Editing a minibinder against a flavodoxin-like domain-containing protein

A loop phenylalanine is the lone aromatic residue at the site examined here, on a flavodoxin-like domain-containing protein from Gammaproteobacteria. All structures and binding effects below are computed predictions, not measurements.

Target sequence: MAIIKLLTGSVYGTAEAVATEVQVALEQAGHTVIKAEGLNAVLRDGADAVLVCTSTTGQGDLPDNLQPLYHELKERFPLLGHLAYGIIALGDSSYGDTYCGGGRLMDELLMELTAKRIAEPLFIDACETASPETIAVPWAVEWANQL

Starting binder sequence: MSPEAKVEKMGIERMEELEKKYNLDDEKDKELFDKMQDSFDAKVEQLKEKGDLENLEQKLEDFIDKAFKSLEFELQ

In silico complex, binder last:
Amino acid sequence: MAIIKLLTGSVYGTAEAVATEVQVALEQAGHTVIKAEGLNAVLRDGADAVLVCTSTTGQGDLPDNLQPLYHELKERFPLLGHLAYGIIALGDSSYGDTYCGGGRLMDELLMELTAKRIAEPLFIDACETASPETIAVPWAVEWANQL
Amino acid sequence: MSPEAKVEKMGIERMEELEKKYNLDDEKDKELFDKMQDSFDAKVEQLKEKGDLENLEQKLEDFIDKAFKSLEFELQ
């Protein structure tokens, strides 16, 4: 039983749709899932983990709704040793060196801030996967069982 | 000396310097020091698990400086 903050970055709604299915599955598994925005995702308020579900812009950058948080975290440098984290990264229209770049940025940042990396990030090629949630949901349940 | 042993030695020396600046009988200073120790230990474990040992001394010094500033601000 874990308290999980769900943080979503989306360009076209796909990551948000995946995150919704993930939330349902985690709640059915007995976890508490709280959708979070901004710094609320990483507060020292009793949450056990943050799960980031994000797509990628055309040049491998974070979606606009996550960029302010990314920069604020780099500037404030809050220590997140109290949190485990997971990354579900979608490769949206990207290929080559920028594949899933948004998720990679968040993985690198959370690791720098000492959050606990309890699983390898999940990378999903949205161009080759019609229903990314079918990959994301089982992964998230297994990730959460480690909490 | 292995890189891991160098990192531990550097951390101990840095924490000893910080200890001299703070009064550990004071609740705030003790909390800051304990959180710095916990954060340093977590960072060392993370770097060992990643196998990311290149420039390890610089990475830890940079981390210590950033983490200390962050914790001072939060605890003020």

On the target, Phe77 lies in a loop, as do Arg44, Leu79, Thr114 and Ala115, while Lys74, Glu75, Arg76, Met111 and Glu112 lie in helices. The 76-residue binder starts without a reliable pose. Every edit is to the binder, and each round is made on, and compared with, the best design so far.

In round 1, Ser39Ala + Lys50Gly is predicted to improve binding. Both positions are in helix 2. A pose emerges in which Ala39 rests on target Leu79, while Gly50 makes no lasting contact. A methyl group plausibly suits the leucine better than a hydroxyl, although the two edits are not tested apart. Both are carried forward.

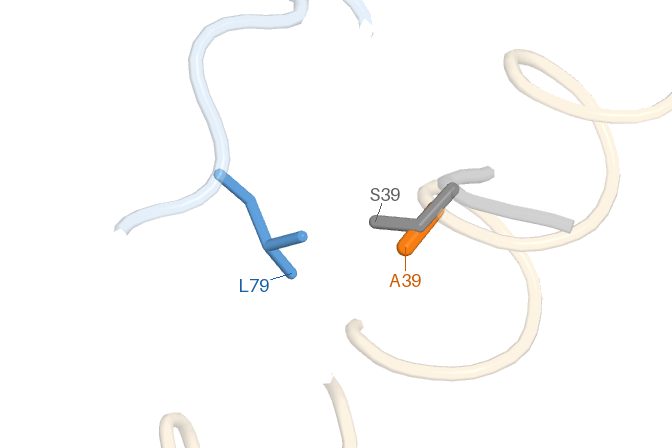
Ser39Ala beside target Leu79, with the old side chain gray, the new one orange and the target blue. Here and below, any dashes link polar atoms that lie close in one sampled model; the text counts only contacts that most of the models share.

Round 2, Lys43Gln + Phe63Lys + Leu71Val, is predicted to destabilize the complex severely. Beforehand, Lys43 lies against target Thr114, and in helix 3 Phe63 spans target Phe77, Leu79 and Thr114 while Leu71 meets Leu79. The variant has no reliable pose. Placing a charge on this largely nonpolar patch is a likely cost, and the edits are dropped.

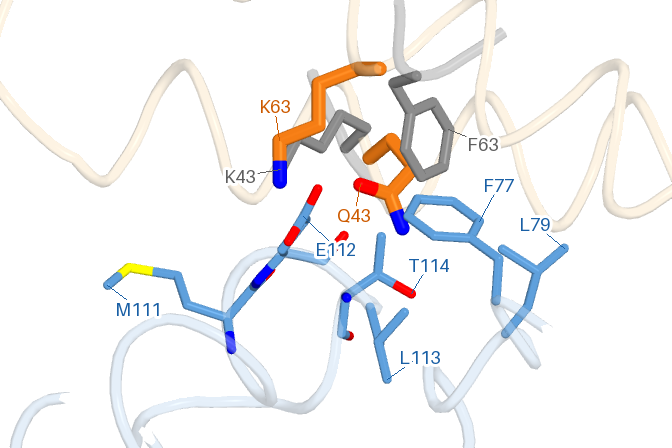
Phe63Lys and Lys43Gln laid onto the earlier pose, near target Phe77, Leu79 and Thr114.

With Ala39Lys + Lys43Met + Lys66Leu in round 3, the modelled interaction gets much weaker. Binder Lys66, in helix 3, normally lies along target Phe77 and forms a salt bridge with Glu112. Leucine cannot make that bridge, and lysine at 39 may crowd target Leu79. The pose becomes uncertain, and nothing is kept.

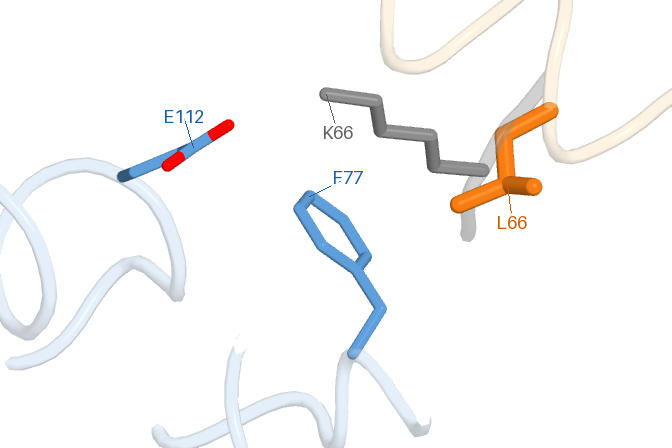
Lys66Leu laid onto the earlier pose, with target Phe77 and Glu112.

Gln46Phe + Phe63Tyr + Glu74Val, in round 4, is expected to reduce affinity greatly. In the best design so far, Gln46 of helix 2 touches target Met111 and hydrogen bonds to its backbone, while binder Glu74 only grazes target Pro78. Phenylalanine cannot supply that bond, and tyrosine at 63 may bury a hydroxyl. With no dependable pose to check either idea, the set is discarded.

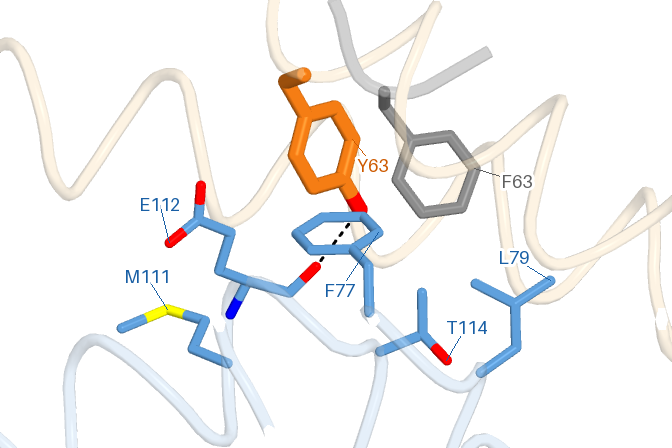
Phe63Tyr among target Phe77, Leu79, Met111, Glu112 and Thr114.

Round 5 brings Lys43Arg + Lys66Met + Ala67Ser, which is predicted to impair binding sharply. Methionine keeps a long chain at 66 but lacks the charge that pairs with target Glu112. Serine makes position 67 polar where alanine sits on target Leu79. Either could explain why the binder is no longer placed with confidence, and the edits are rejected.

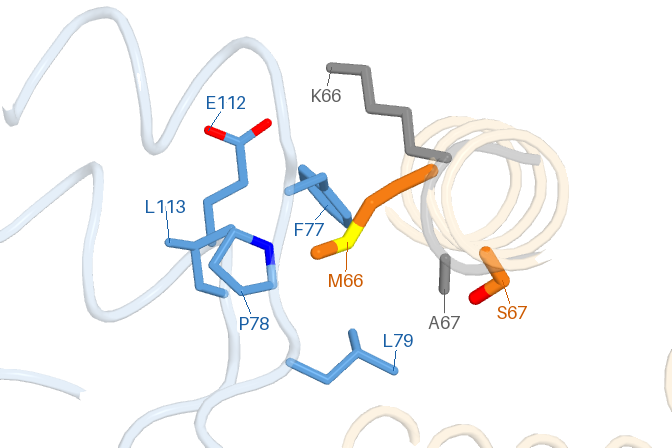
Lys66Met and Ala67Ser laid onto the earlier pose, near target Phe77, Leu79 and Glu112.

In round 6, Lys43Leu + Gln46Met + Ser70Trp is predicted to destabilize the complex greatly. Ser70, in helix 3, presses on target Phe77 and hydrogen bonds to the backbone of Arg76 and Phe77, so there is probably little room for tryptophan. Methionine at 46 also gives up the amide that reaches target Met111. No clear pose remains, and the set is dropped.

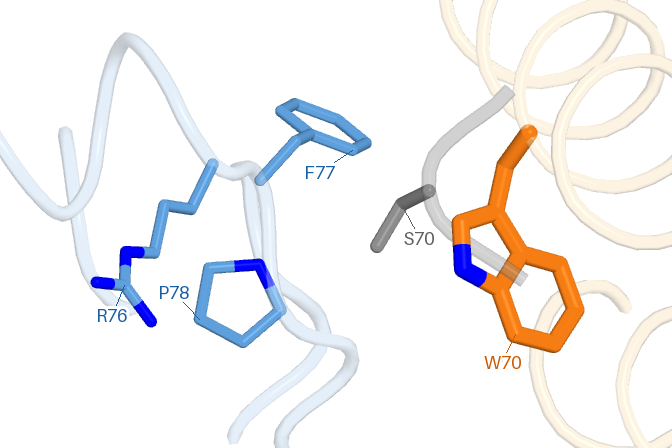
Ser70Trp laid onto the earlier pose, with target Arg76, Phe77 and Pro78.

The edits of round 7, Ala39His + Phe63Leu + Ala67Val, make the modelled interaction far weaker. All three original residues touch target Leu79. Enlarging both alanines while shrinking the aromatic probably spoils the fit around it, though the variant yields no trustworthy pose. None is retained.

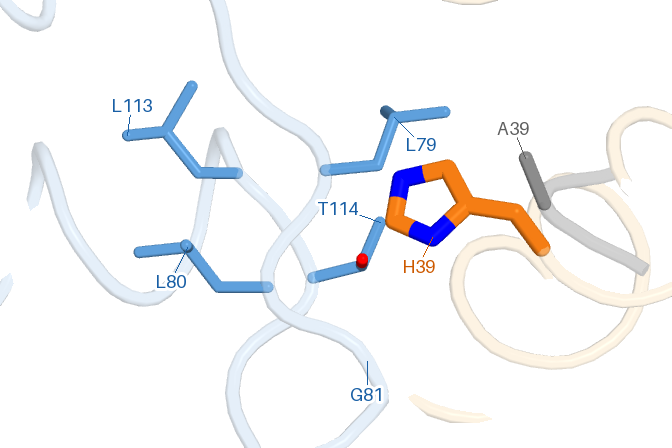
Ala39His laid onto the earlier pose, near target Leu79, Leu113 and Thr114.

Asp26Glu + Ser70Gly, in round 8, is expected to enhance affinity greatly. Position 26, in helix 2, has no stable target contact with either residue. Gly70 loses the serine's hydrogen bonds and only brushes target Arg76 and Phe77. Elsewhere, binder Lys35 gains contact with target Leu79, Ala67 with Phe77 and Phe73 with Glu75, while Leu71 leaves Leu79. Removing the side chain may let helix 3 settle differently against the loop, but a contribution from Glu26 cannot be excluded. Both edits are carried forward.

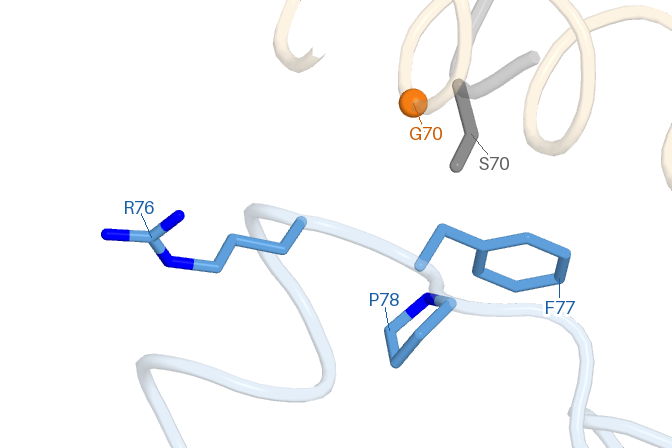
Ser70Gly beside target Arg76, Phe77 and Pro78.

Round 9, Lys35Glu + Ala67Met, is predicted to impair binding. In helix 2, Glu35 turns a like-charge approach to target Arg44 into a salt bridge and still touches Leu79. Met67 reaches target Leu79 as well as Phe77, and binder Glu74 pairs with target Arg76. However, binder Phe63 loses Leu79, which suggests that the added contacts do not repay a disturbed nonpolar center. The pair is set aside.

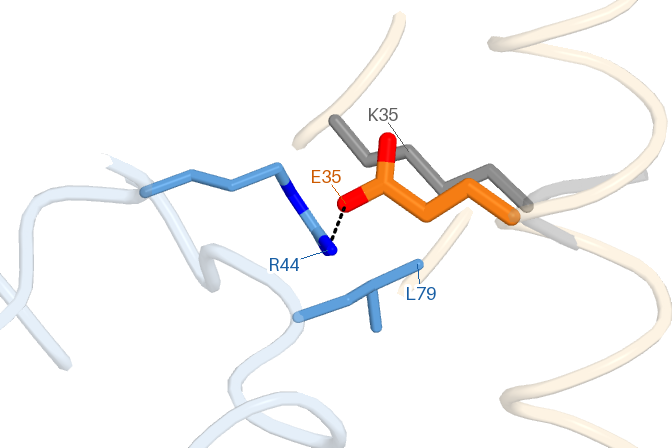
Lys35Glu with target Arg44 and Leu79.

For Lys66Ser + Phe73Leu in round 10, the modelled interaction gets much weaker. Serine can neither bridge to target Glu112 nor cover Phe77 as lysine does, and leucine removes the helix 3 ring that lies on target Glu75 and Arg76. Either loss may account for the uncertain pose, and neither edit is kept.

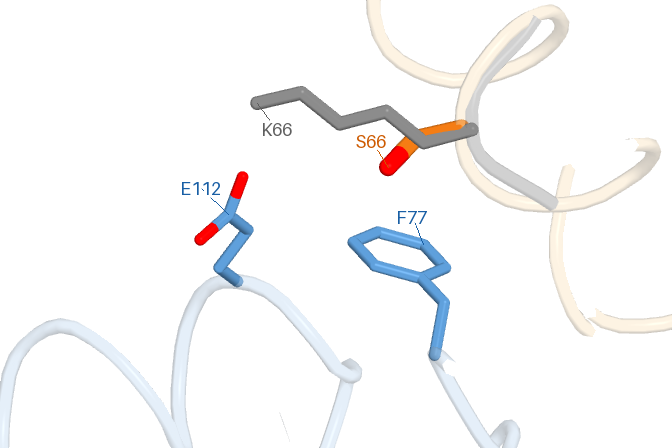
Lys66Ser laid onto the earlier pose, with target Phe77 and Glu112.

In round 11, Ile12Phe + Lys66Ala is expected to reduce affinity sharply. Position 12, in helix 1, makes no persistent target contact before or after. Ala66 still touches target Phe77, but the salt bridge with Glu112 is gone. That loss is the likeliest cause, although Phe12 could affect the binder's fold. Both edits are dropped.

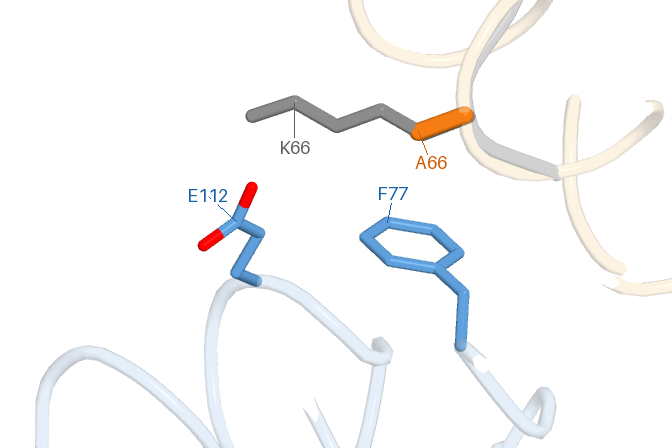
Lys66Ala with target Phe77 and Glu112.

Asp29Ala + Phe33Glu + Phe73Tyr, in round 12, is predicted to stabilize the complex. Positions 29 and 33, in helix 2, form no regular target contacts, and Tyr73 lies on target Glu75 and Arg76 just as phenylalanine does. A hydroxyl may suit these charged neighbors, but the contacts do not explain the gain. All three edits are carried forward.

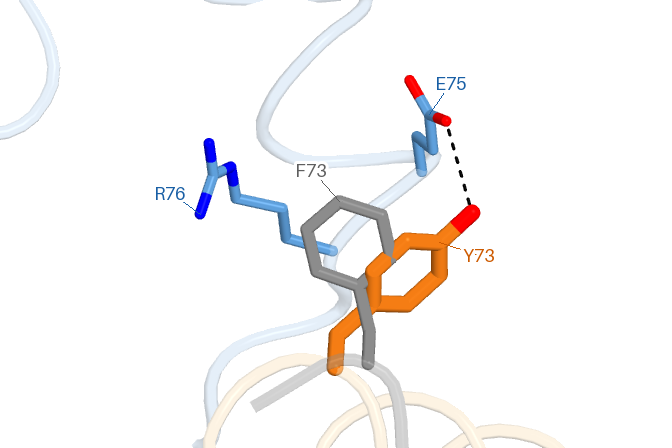
Phe73Tyr against target Glu75 and Arg76.

Round 13 introduces Met36Ile + Gln46Asn + Ala67Leu, which is predicted to impair binding severely. In the best design so far, Met36 of helix 2 touches target Leu79, and Ala67 touches both Phe77 and Leu79. Branched replacements may fit poorly there, and asparagine may be too short to reach the backbone of target Met111. The pose cannot be assigned with confidence, and the set is rejected.

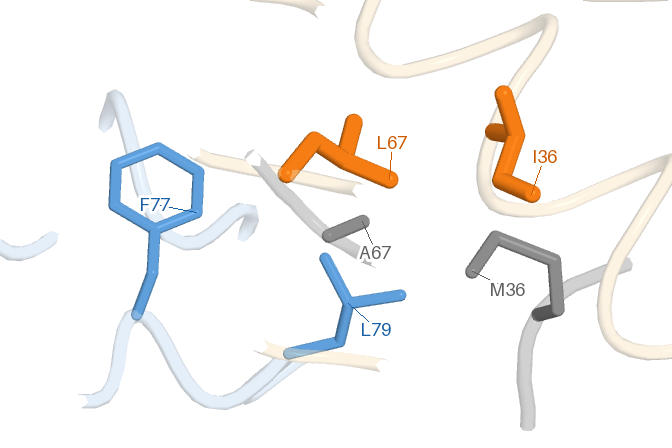
Ala67Leu and Met36Ile with target Phe77 and Leu79.

With Lys35Glu + Lys43Gly + Lys66Arg in round 14, the modelled interaction gets far weaker. Glu35 again pairs with target Arg44 but no longer touches Leu79, and Gly43 gives up target Thr114. Arg66 keeps target Phe77 and the Glu112 bridge, yet brings its charge near target Lys74. Binder Phe63 also loses Leu79, and Tyr73 loses Glu75. Poorer packing and repulsion may together outweigh the new bridge. Nothing is retained.

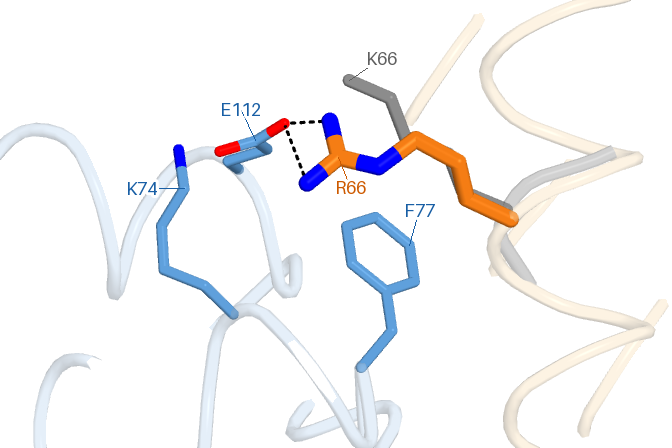
Lys66Arg with target Lys74, Phe77 and Glu112.

In round 15, Lys35Tyr + Phe63Thr + Gly70Arg is predicted to destabilize the complex greatly. Tyrosine removes the charge near target Arg44, but threonine is probably too small to span target Phe77, Leu79 and Thr114. Arginine adds bulk and positive charge beside target Arg76. No convincing pose results, and the edits are discarded.

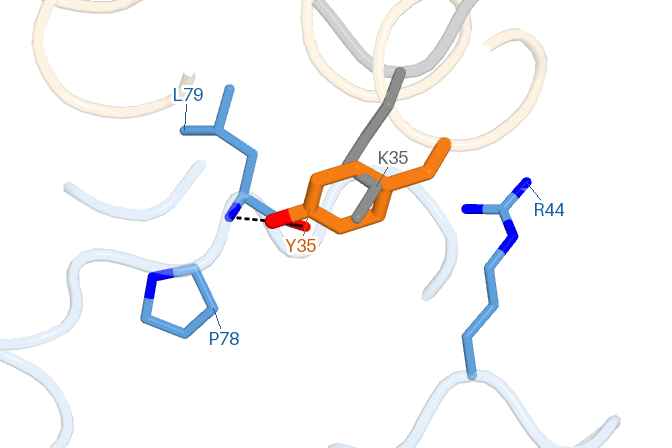
Lys35Tyr near target Arg44, Pro78 and Leu79.

Lys43Thr + Gly50Lys + Lys69Arg, in round 16, is expected to enhance affinity. Thr43 only skims target Thr114, and the restored Lys50 makes no lasting contact. In helix 3, Arg69 hydrogen bonds to the backbone of target Lys74 and Glu75, where lysine had no stable partner. Its guanidinium group is well suited to backbone carbonyls and may underlie the gain, though it is not tested alone. All three edits are kept.

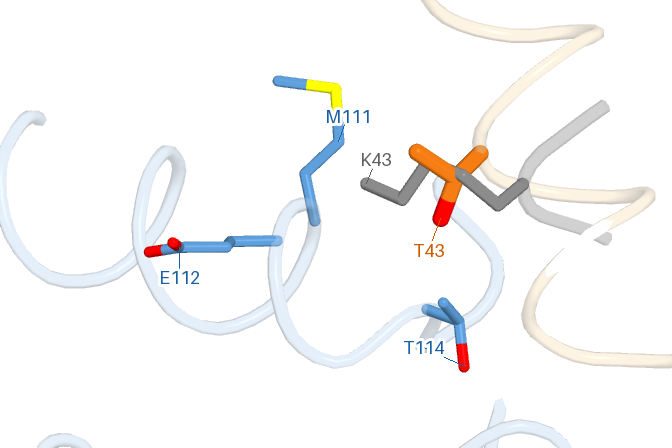
Lys43Thr near target Met111, Glu112 and Thr114.

The round 16 design is the best overall, with a confidently modelled interface and much stronger predicted binding than the start. Its net changes are Asp26Glu + Asp29Ala + Phe33Glu + Ser39Ala + Lys43Thr + Lys69Arg + Ser70Gly + Phe73Tyr.

Final binder sequence: MSPEAKVEKMGIERMEELEKKYNLDEEKAKELEDKMQDAFDATVEQLKEKGDLENLEQKLEDFIDKAFRGLEYELQ

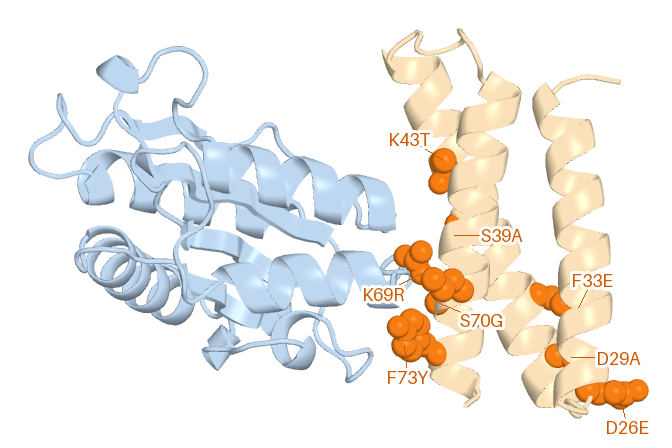
The final complex, with the target pale blue, the binder pale orange and side chains that differ from the start as orange spheres.

The predictions favor a close nonpolar fit over target Phe77, Leu79 and Thr114. Binder Phe63 spans all three, with small alanines at 39 on Leu79, at 67 on Phe77 and Leu79, and at 42 on Thr114. Around this center, they favor Lys66 for target Phe77 and Glu112, Gln46 for the Met111 backbone, and Arg69 for the backbone of Lys74 and Glu75. Glycine suits position 70, and Tyr73 covers target Glu75 and Arg76 while hydrogen bonding to Glu75 in the final model.

Because every round combines edits, the cautions are inferences. The predictions argue against bulk at binder positions 39, 67 and 70, against replacing Phe63 or Gln46, and against removing the charge at 66. They also disfavor gaining a salt bridge to target Arg44 at the expense of packing on Leu79, and the final design keeps Lys35 there despite the like charges.